The starting design is an antibody Fv that sits against the helices of a bacterial HPr domain-containing protein and reaches the strands and loops beside them. Every effect on binding described here, like every structure, comes from computation rather than experiment.

Target sequence: MSAAPTVEKQFTVRSELGLHARPAGRLASIAGRFECEITLGRGDEWVSGSSVLSILCLAAIQGTTLRVRAIGADAEQAVMELGALIESEDDEANSGSA

Starting design: VH: QVQLQESGPGLVKPSETLSLTCTVSGGSISSGYYLWGWIRQPPGKGLEWIGSILQGVGTFYNPSLKSRVTISVDTSKNQFSLKMNSMTAADTAVYYCARIELRASRGSRARLIASLDYWGQGTLVTVSS VL: QSALTQPPSVSGAPGQRVAISCTGSSANIGGENFIHWYQQLPRTAPKLLIYGYNKRASGVPDRFSGSQSGTSASLVITGLQPEDEADYFCQSLDVNSGITVFGTGTKVTVL

Backbone model:
């Protein structure tokens, strides 16, 4: 257990609307697909990457720097996929069919 | 001006399923800024939250009711609905739908305001044989 | 256990001050969870009165005020009016679980 890989990288919120409930929900959904412990950090505050409401507590507006930390076998993939979503600019493309 | 209106039967037989619908006007149910919730109040008693839905993300349920409750959304009609199985006399209550505003507060620690800012007028559901 | 505790009733004469307490555990009050308050006039739906523990909803008179400290919150009505006779409920949401909890409710009687 102590040998589990830890990956941490920084990402910048690009959406003009910030990490509101819809992108926060997509982050939590994607985080739940990995076999690792995922947390999101803003400054000194860290929250579970699997809780939509906890992610909303970060109040991450456009331009906010977030850290993604993952511990587990698929940690590198998790950090990269979550980071791509954090840096996505187009909430309309992520809304599905509209 | 957001308005919520409950609709559905006022009388349900024991063991049957309650089905209620809340019609939302003056705002989109697909907005990412709101949860949409169901609350009930037995006559002369307090408020009990049943569950809430965040469209496209997920649902949250009162653990004591979770096994028999389903909340869903029909975006084409701008409605959300409650189904509650296995009704008993103890389920007799006024049922309200409500909007929960989600807003992050940026004080010294991150916090979330999650208040019920609009309520429907309520509909009495009686469970009687 | 999971409900927020309120006194069943409080009363006061017109012009007086009444206070309603709302007490919970650290899991549902205090720390990161805001308390909100609702007024329910007889035979009507509840309406939002105070949100974010101390902010008044639109149209709410300044004789209503709220505070929160530790695992407790308080709603204060100063200058009590006959139209303030109602049931009052507190509410919180647990950010981690998404579970919403109401208080047990307090009936305010104006003498």
């Amino acid at each position: 257990m102590s040998a589990a890989p830890t990956v941490e990288k920084q990402f910048t919120v690009r959406s003009e609307l910030g990490l509101h409930a819809r992108p926060a929900g997509r982050l939590a959904s994607i985080a739940g697909r990995f076999e690792c412990e995922i947390t999101l950090g803003r400054g000194d505050e860290w929250v579970s990457g699997s809780s939509v409401l906890s992610i909303l507590c970060l109040a991450a507006i456009q331009g906010t720097t977030l850290r993604v930390r993952a511990i587990g076998a698929d940690a590198e993939q998790a950090v990269m996929e979550l980071g791509a979503l954090i840096e996505s600019e187009d909430d309309e493309a992520n809304s599905g069919s509209a | 001006q957001v308005q919520l209106q409950e609709s559905g039967p006022g009388l349900v037989k024991p063991s049957e399923t309650l089905s209620l619908t809340c019609t939302v006007s003056g705002g989109s149910i697909s907005s990412g800024y709101y949860l949409w919730g169901w609350i009930r109040q037995p006559p002369g008693k307090g408020l009990e939250w049943i569950g809430s839905i965040l469209q496209g993300v997920g649902t949250f349920y009162n653990p004591s009711l979770k096994s028999r409750v389903t909340i869903s959304v029909d975006t084409s009609k701008n409605q959300f609905s409650l189904k509650m199985n296995s009704m008993t006399a103890a389920d007799t209550a006024v049922y309200y739908c409500a909007r929960i505003e989600l807003r992050a507060s940026r004080g010294s620690r991150a916090r979330l305001i999650a208040s019920l800012d609009y309520w429907g007028q309520g509909t009495l559901v009686t469970v009687s044989s | 256990q999971s409900a927020l505790t309120q006194p069943p009733s409080v009363s006061g004469a017109p012009g007086q001050r009444v206070a309603i307490s709302c007490t919970g555990s650290s899991a549902n009050i205090g720390g990161e969870n805001f308390i909100h308050w609702y007024q329910q006039l007889p035979r009507t739906a509840p309406k939002l009165l105070i949100y974010g523990y101390n902010k008044r909803a639109s149209g709410v008179p300044d004789r209503f005020s709220g505070s929160q400290s530790g695992t407790s919150a308080s709603l204060v009505i100063t200058g009590l009016q006959p139209e303030d006779e109602a049931d009052y409920f507190c509410q919180s949401l647990d950010v981690n679980s998404g579970i919403t909890v109401f208080g047990t409710g307090t009936k305010v009687t104006v003498l």

Residues are numbered sequentially along each chain, and binder positions are marked VH or VL. VH F60, VH L112, VL L93 and VL V95 gather around the target's helical L53. On one side, CDR-H1 and CDR-H2 meet the region around target H20, A21 and R22. On the other, CDR-H3 lies along target R42, E45, C57 and A59. Each trial alters the template, meaning the best design so far, and is compared with it.

What does VL E32R do in CDR-L1? It brings a large predicted gain and enters the template. The glutamate has no steady partner, whereas the arginine forms a salt bridge with target E45, hydrogen-bonds to the W46 backbone and rests against V47 and C57. VH R106 and VH A110 also gain contacts. A long, positive side chain probably suits the acidic E45 much better than another negative charge does.

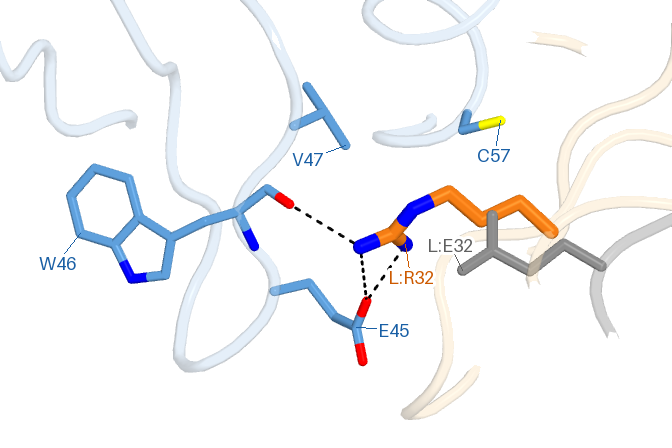
VL E32R is shown with the old side chain in gray, the new one in orange, and target E45, W46, V47 and C57 in blue. In every panel, a dashed line is a polar contact in that particular model; a bond that most other predictions lack is treated as absent in the text.

How does VH S30G, in CDR-H1, fare? Predicted binding is about the same, so the template keeps serine. The backbone hydrogen bond from this position to target R22 disappears, while VH R106 picks up contact with target I61. Either that bond contributes little or the changes offset each other.

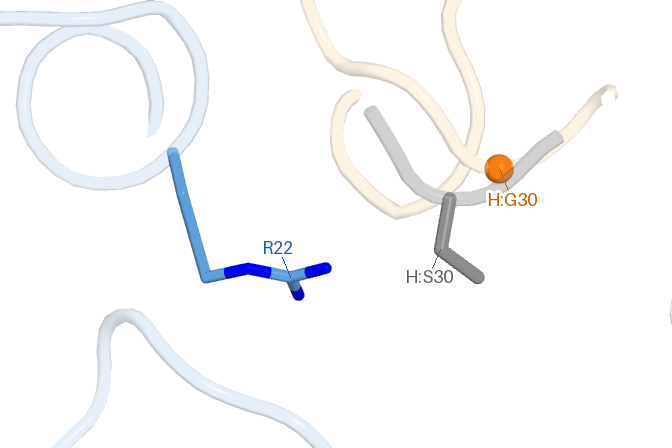
VH S30G is shown with target R22.

What follows from VH R109F in CDR-H3? The variant is predicted to bind worse and is set aside. Arginine and phenylalanine both only graze target E45, although VL R32 loses its contact with target C57. The contacts at the replaced position do not explain the result.

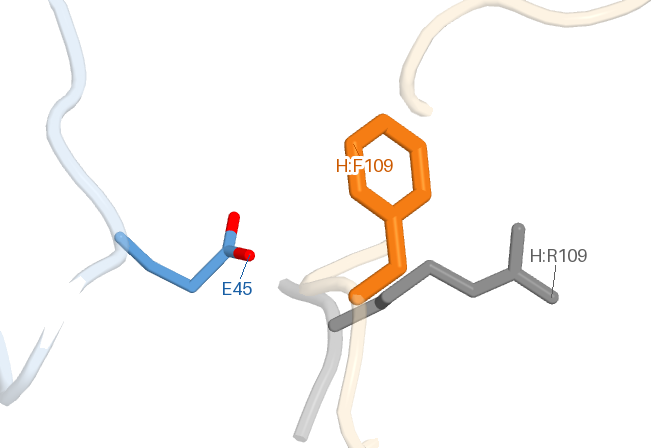
VH R109F appears beside target E45.

What happens when VL R32K exchanges one positive side chain for another? This is predicted to destabilize the complex, and arginine stays. Lysine still lies against target C57, but lacks the salt bridge to E45, the hydrogen bond to the W46 backbone and the contact with V47. Charge alone seems insufficient: arginine's longer reach and broad guanidinium group probably let it engage several partners at once.

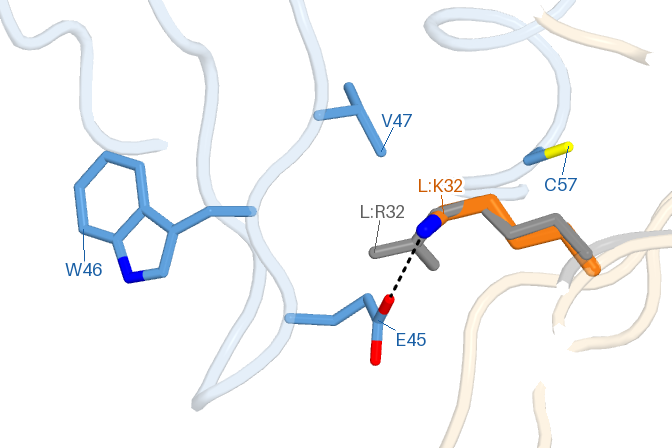
VL R32K is drawn with target E45, W46, V47 and C57.

How does the complex respond to VH L54V in CDR-H2 together with VH L112I in CDR-H3? The predicted loss is large, and both leucines remain. In the template, VH L54 touches target A21 and VH L112 touches target L53. The variant cannot be placed reliably, so its contacts are unknown. Both new side chains branch closer to the backbone and may fit poorly, but neither can be blamed individually.

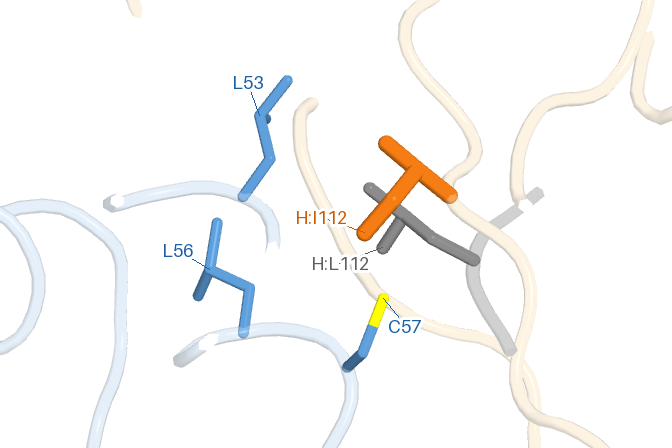
VH L112I is shown with target L53, L56 and C57.

What comes of pairing VH L102I and VH G107M in CDR-H3? The pair is predicted to bind worse and is dropped. VH L102 brushes target L53 and L56, while isoleucine brushes only L56. Methionine loses the glycine's faint contact with target R42. Elsewhere, hydrogen bonds vanish between VH A110 and target E45, VL R32 and target W46, and VL V95 and target S51. Residues with little direct contact may therefore help position their neighbours.

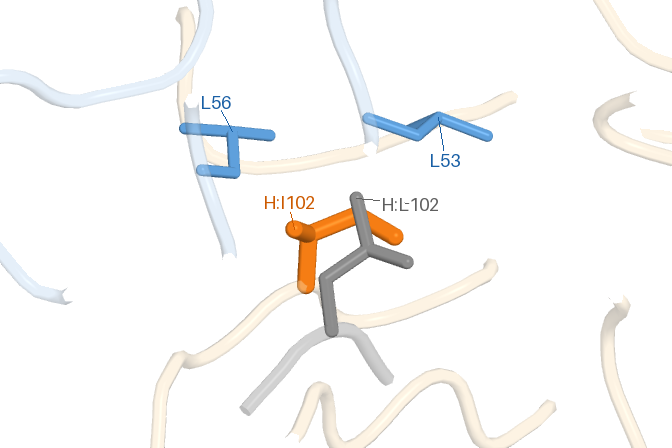
VH L102I appears with target L56 and L53.

What is the effect of VH F60M in CDR-H2 with VL N96R in CDR-L3? Together they are predicted to destabilize the complex greatly, leaving the template unchanged. Methionine does not maintain the aromatic ring's contact with target L53. Arginine only skims target S51 and S54, where asparagine makes hydrogen bonds. VH Y33 settles against target H20, apparently without compensating. Either replacement, or both, could be responsible.

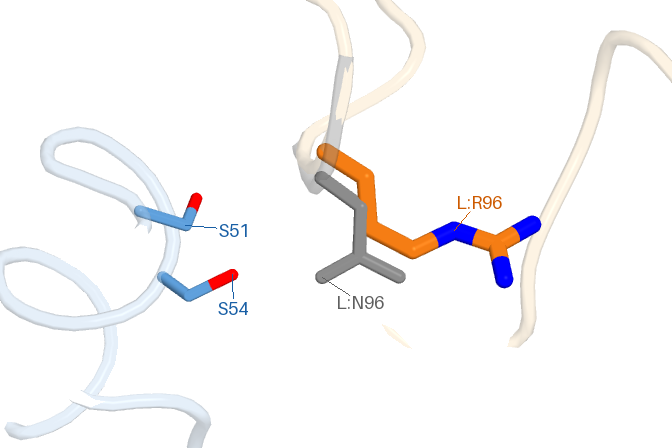
VL N96R is drawn beside target S51 and S54.

Do VH S30R in CDR-H1 and VH S105Y in CDR-H3 change anything? Predicted binding holds roughly level, and neither is adopted. The backbone hydrogen bond from VH S30 to target R22 goes, as do the light contacts of VH S105 with target R42 and C57. Neither larger side chain finds a steady partner, and VH R106 loses its bond to the target A59 backbone. These interactions appear dispensable in this setting.

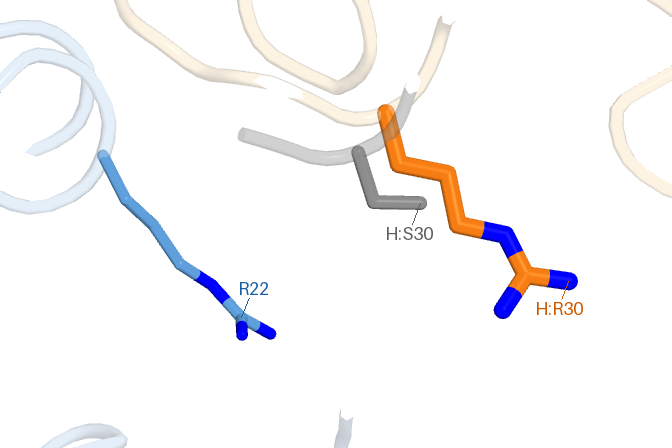
VH S30R is shown alongside target R22.

Where do VH R106F in CDR-H3 and VL N96Y in CDR-L3 lead? The design is predicted to bind better, and both join the template. VH R106 contacts target A59 but holds a positive charge near target R42. Phenylalanine instead lies against target R42, E45 and L58. The VL tyrosine gives up the hydrogen bond to target S54, keeps the backbone bond to S51 and leans on S48 and S51. Relief of charge repulsion and broader aromatic contact are both plausible causes, which this trial cannot separate.

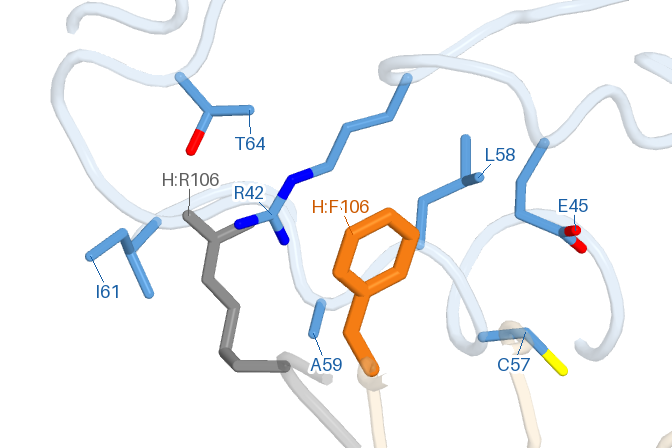
VH R106F is shown among target residues including R42, E45, L58 and A59.

What about VL R32E in CDR-L1 combined with VL T100L in CDR-L3? A large predicted loss follows, and neither is kept. No dependable arrangement of the complex emerges. Restoring glutamate removes the arginine that bonds to target E45 and the W46 backbone, whereas VL T100 has no steady contact to lose. The earlier trials at VL position 32 make the charge reversal the likelier cause, though the leucine may contribute.

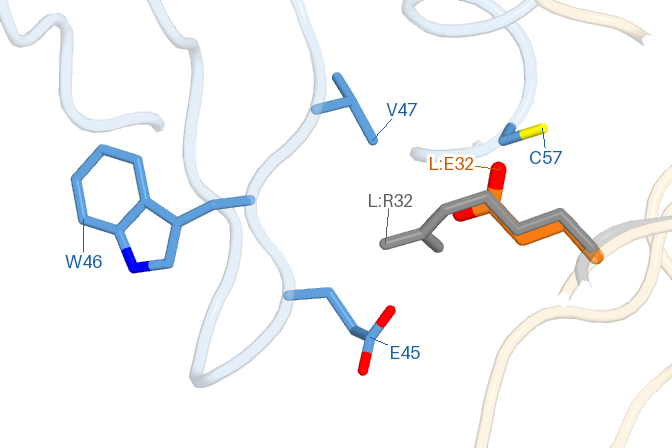
VL R32E is laid onto the earlier design's pose, with target E45, W46, V47 and C57.

How do VH G32D in CDR-H1 and VH A104P in CDR-H3 perform? They are predicted to stabilize the complex and are carried forward together. The glycine only grazes target A21 and R22 in the template. Aspartate nestles against both and against H20, hydrogen-bonds to H20 and the A21 and R22 backbone, and forms a salt bridge with R22. This is the start of a helix, where exposed backbone NH groups often welcome a carboxylate.

Proline keeps the alanine's contact with target A59, trades C57 for L56 and may stiffen its loop. VH Q55 also gains a backbone hydrogen bond to target R22. The aspartate's contacts are more striking, but its share of the predicted gain is not isolated.

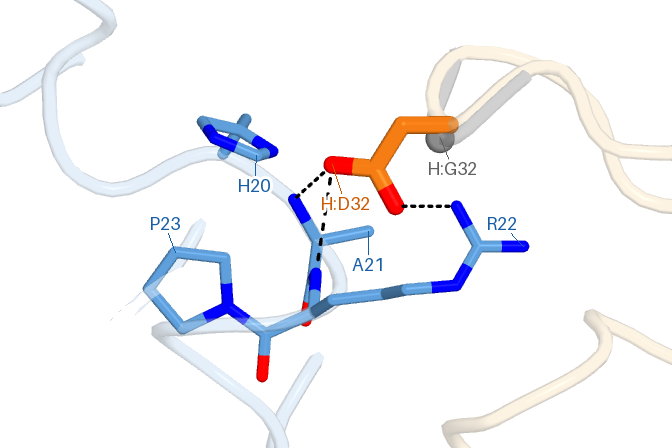
VH G32D appears with target H20, A21, R22 and P23.

What results from VH Y33L in CDR-H1 plus VH R109G in CDR-H3? There is no clear predicted change, so the template stands. Leucine loses the tyrosine's slight touch on target H20, and glycine, like arginine, remains at the fringe of target E45. VH A110 loses its backbone bond to that glutamate. Since the arginine can go here, the predicted loss with VH R109F probably reflects something other than charge removal alone.

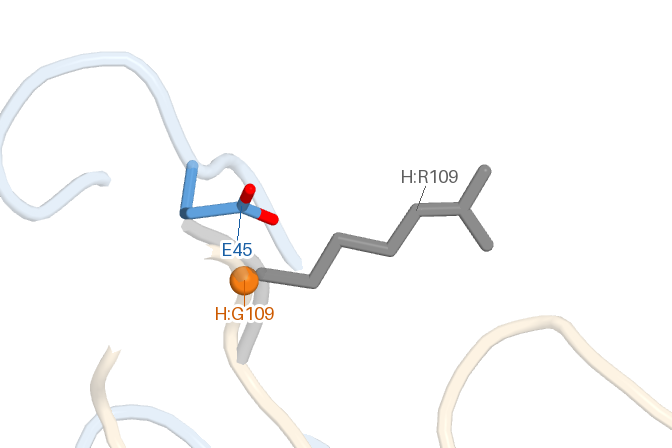
VH R109G is drawn with target E45.

And VH Y33L by itself? It is predicted to bind about as well as the template, which retains tyrosine. Leucine again finds no steady partner, and VH D32 loses its salt bridge to target R22. Neither that bridge nor the tyrosine's brush with target H20 seems essential. The result also suggests that VH R109G is close to neutral in the preceding pair.

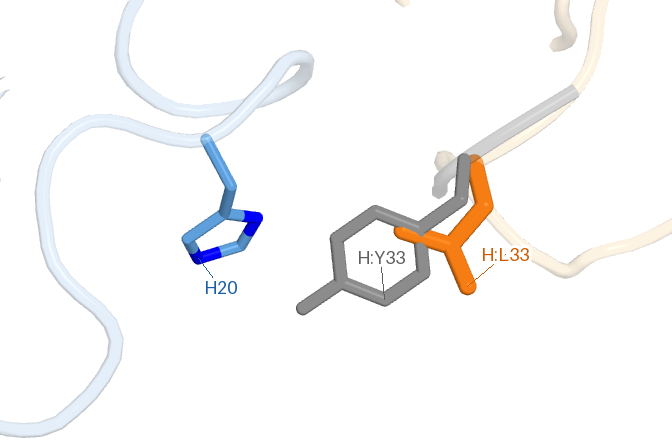
VH Y33L is shown near target H20.

How does VH P104L affect the fit of CDR-H3? The outcome is a predicted loss, so proline stays. Leucine touches target C57 and A59 instead of L56 and A59. VH F106 shifts from target R42 toward A59, VH F60 leaves target L53, and the salt bridge from VH D32 to target R22 breaks. Such scattered changes suggest that the compact, rigid proline helps seat the wider interface.

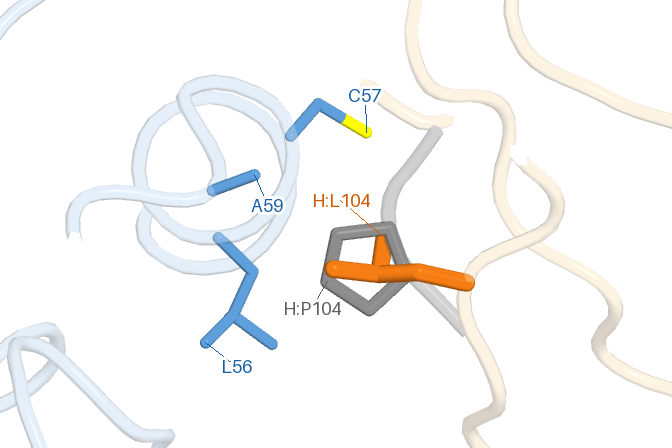
VH P104L appears with target L56, C57 and A59.

What happens with VH V57L in CDR-H2 and VH F106T in CDR-H3? The variant is predicted to bind far worse and is discarded. Leucine keeps the valine's contacts with target A21 and R22 but loses V52. Threonine only skims target R42 and A59, where phenylalanine covers R42, E45 and L58. VH S30 and VH Q55 lose their backbone bonds to target R22, although VL V95 gains one to target S54. Poorer packing at either replaced position could account for the result.

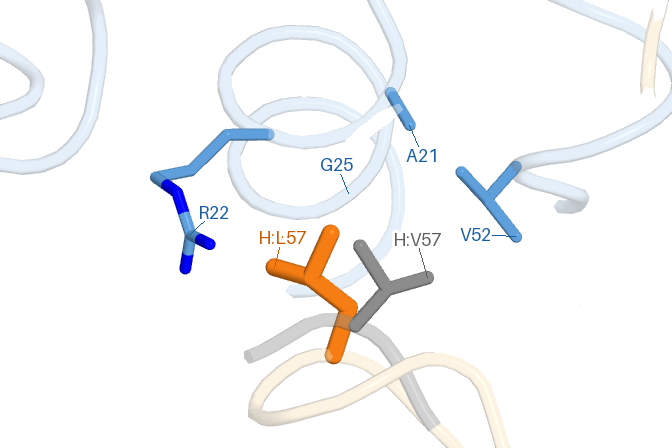
VH V57L is drawn with target A21, R22, G25 and V52.

Does VH S31F in CDR-H1 make a difference? Predicted binding is essentially unchanged, and serine is retained. The serine has only a glancing contact with target R22, and phenylalanine makes no lasting contact. VH Y33 gains contact with target H20, while VH D32 and VH Q55 lose interactions with target R22, and VL R32 parts from target C57. The added ring seems to have no surface to rest on.

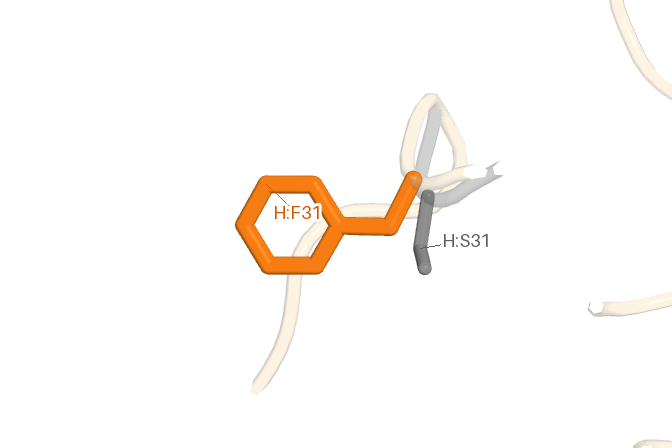
VH S31F is shown with no target residue close enough to be drawn.

The best design overall carries VL E32R, VL N96Y, VH G32D, VH A104P and VH R106F. It is predicted to bind far better than the starting design, and its interface is modelled with confidence.

Final design: VH: QVQLQESGPGLVKPSETLSLTCTVSGGSISSDYYLWGWIRQPPGKGLEWIGSILQGVGTFYNPSLKSRVTISVDTSKNQFSLKMNSMTAADTAVYYCARIELRPSFGSRARLIASLDYWGQGTLVTVSS VL: QSALTQPPSVSGAPGQRVAISCTGSSANIGGRNFIHWYQQLPRTAPKLLIYGYNKRASGVPDRFSGSQSGTSASLVITGLQPEDEADYFCQSLDVYSGITVFGTGTKVTVL

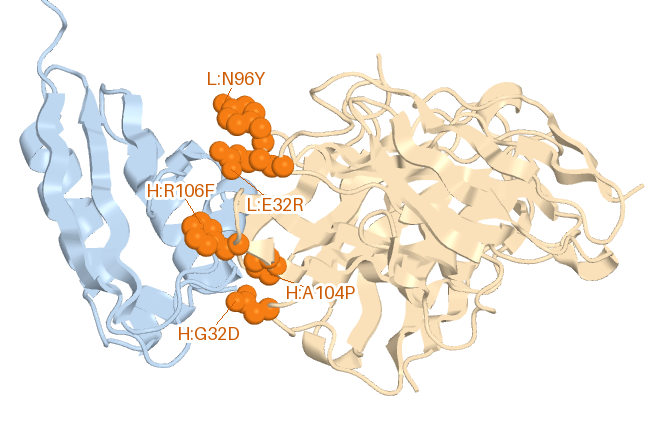
The whole final complex is shown with the target in pale blue, the binder in pale orange and the side chains that differ from the start as orange spheres.

Against this target, the predictions favor a hydrophobic centre flanked by well-matched charges. The clearest preference is arginine at VL 32, reaching target E45 and the W46 backbone, where neither lysine nor glutamate serves as well. Around target L53, they favor keeping the nonpolar cluster of VH F60, VH L112, VL L93 and VL V95, although the VH members are only tested in pairs and the VL members are never replaced.

Proline is preferred over leucine at VH 104, beside target L56 and A59. Paired trials support aspartate at VH 32 for target H20, A21 and R22, phenylalanine at VH 106 for target R42, E45 and L58, and tyrosine at VL 96 for target S48 and S51. With the same caution, they support keeping VH L54 and VH V57 near target A21.

The predictions argue against placing like charges near target E45 or, less certainly, R42, against phenylalanine at VH 109, and against assuming that similar hydrophobic side chains are interchangeable. They show no benefit from added bulk that finds no partner, as at VH 30, VH 31 and VH 105.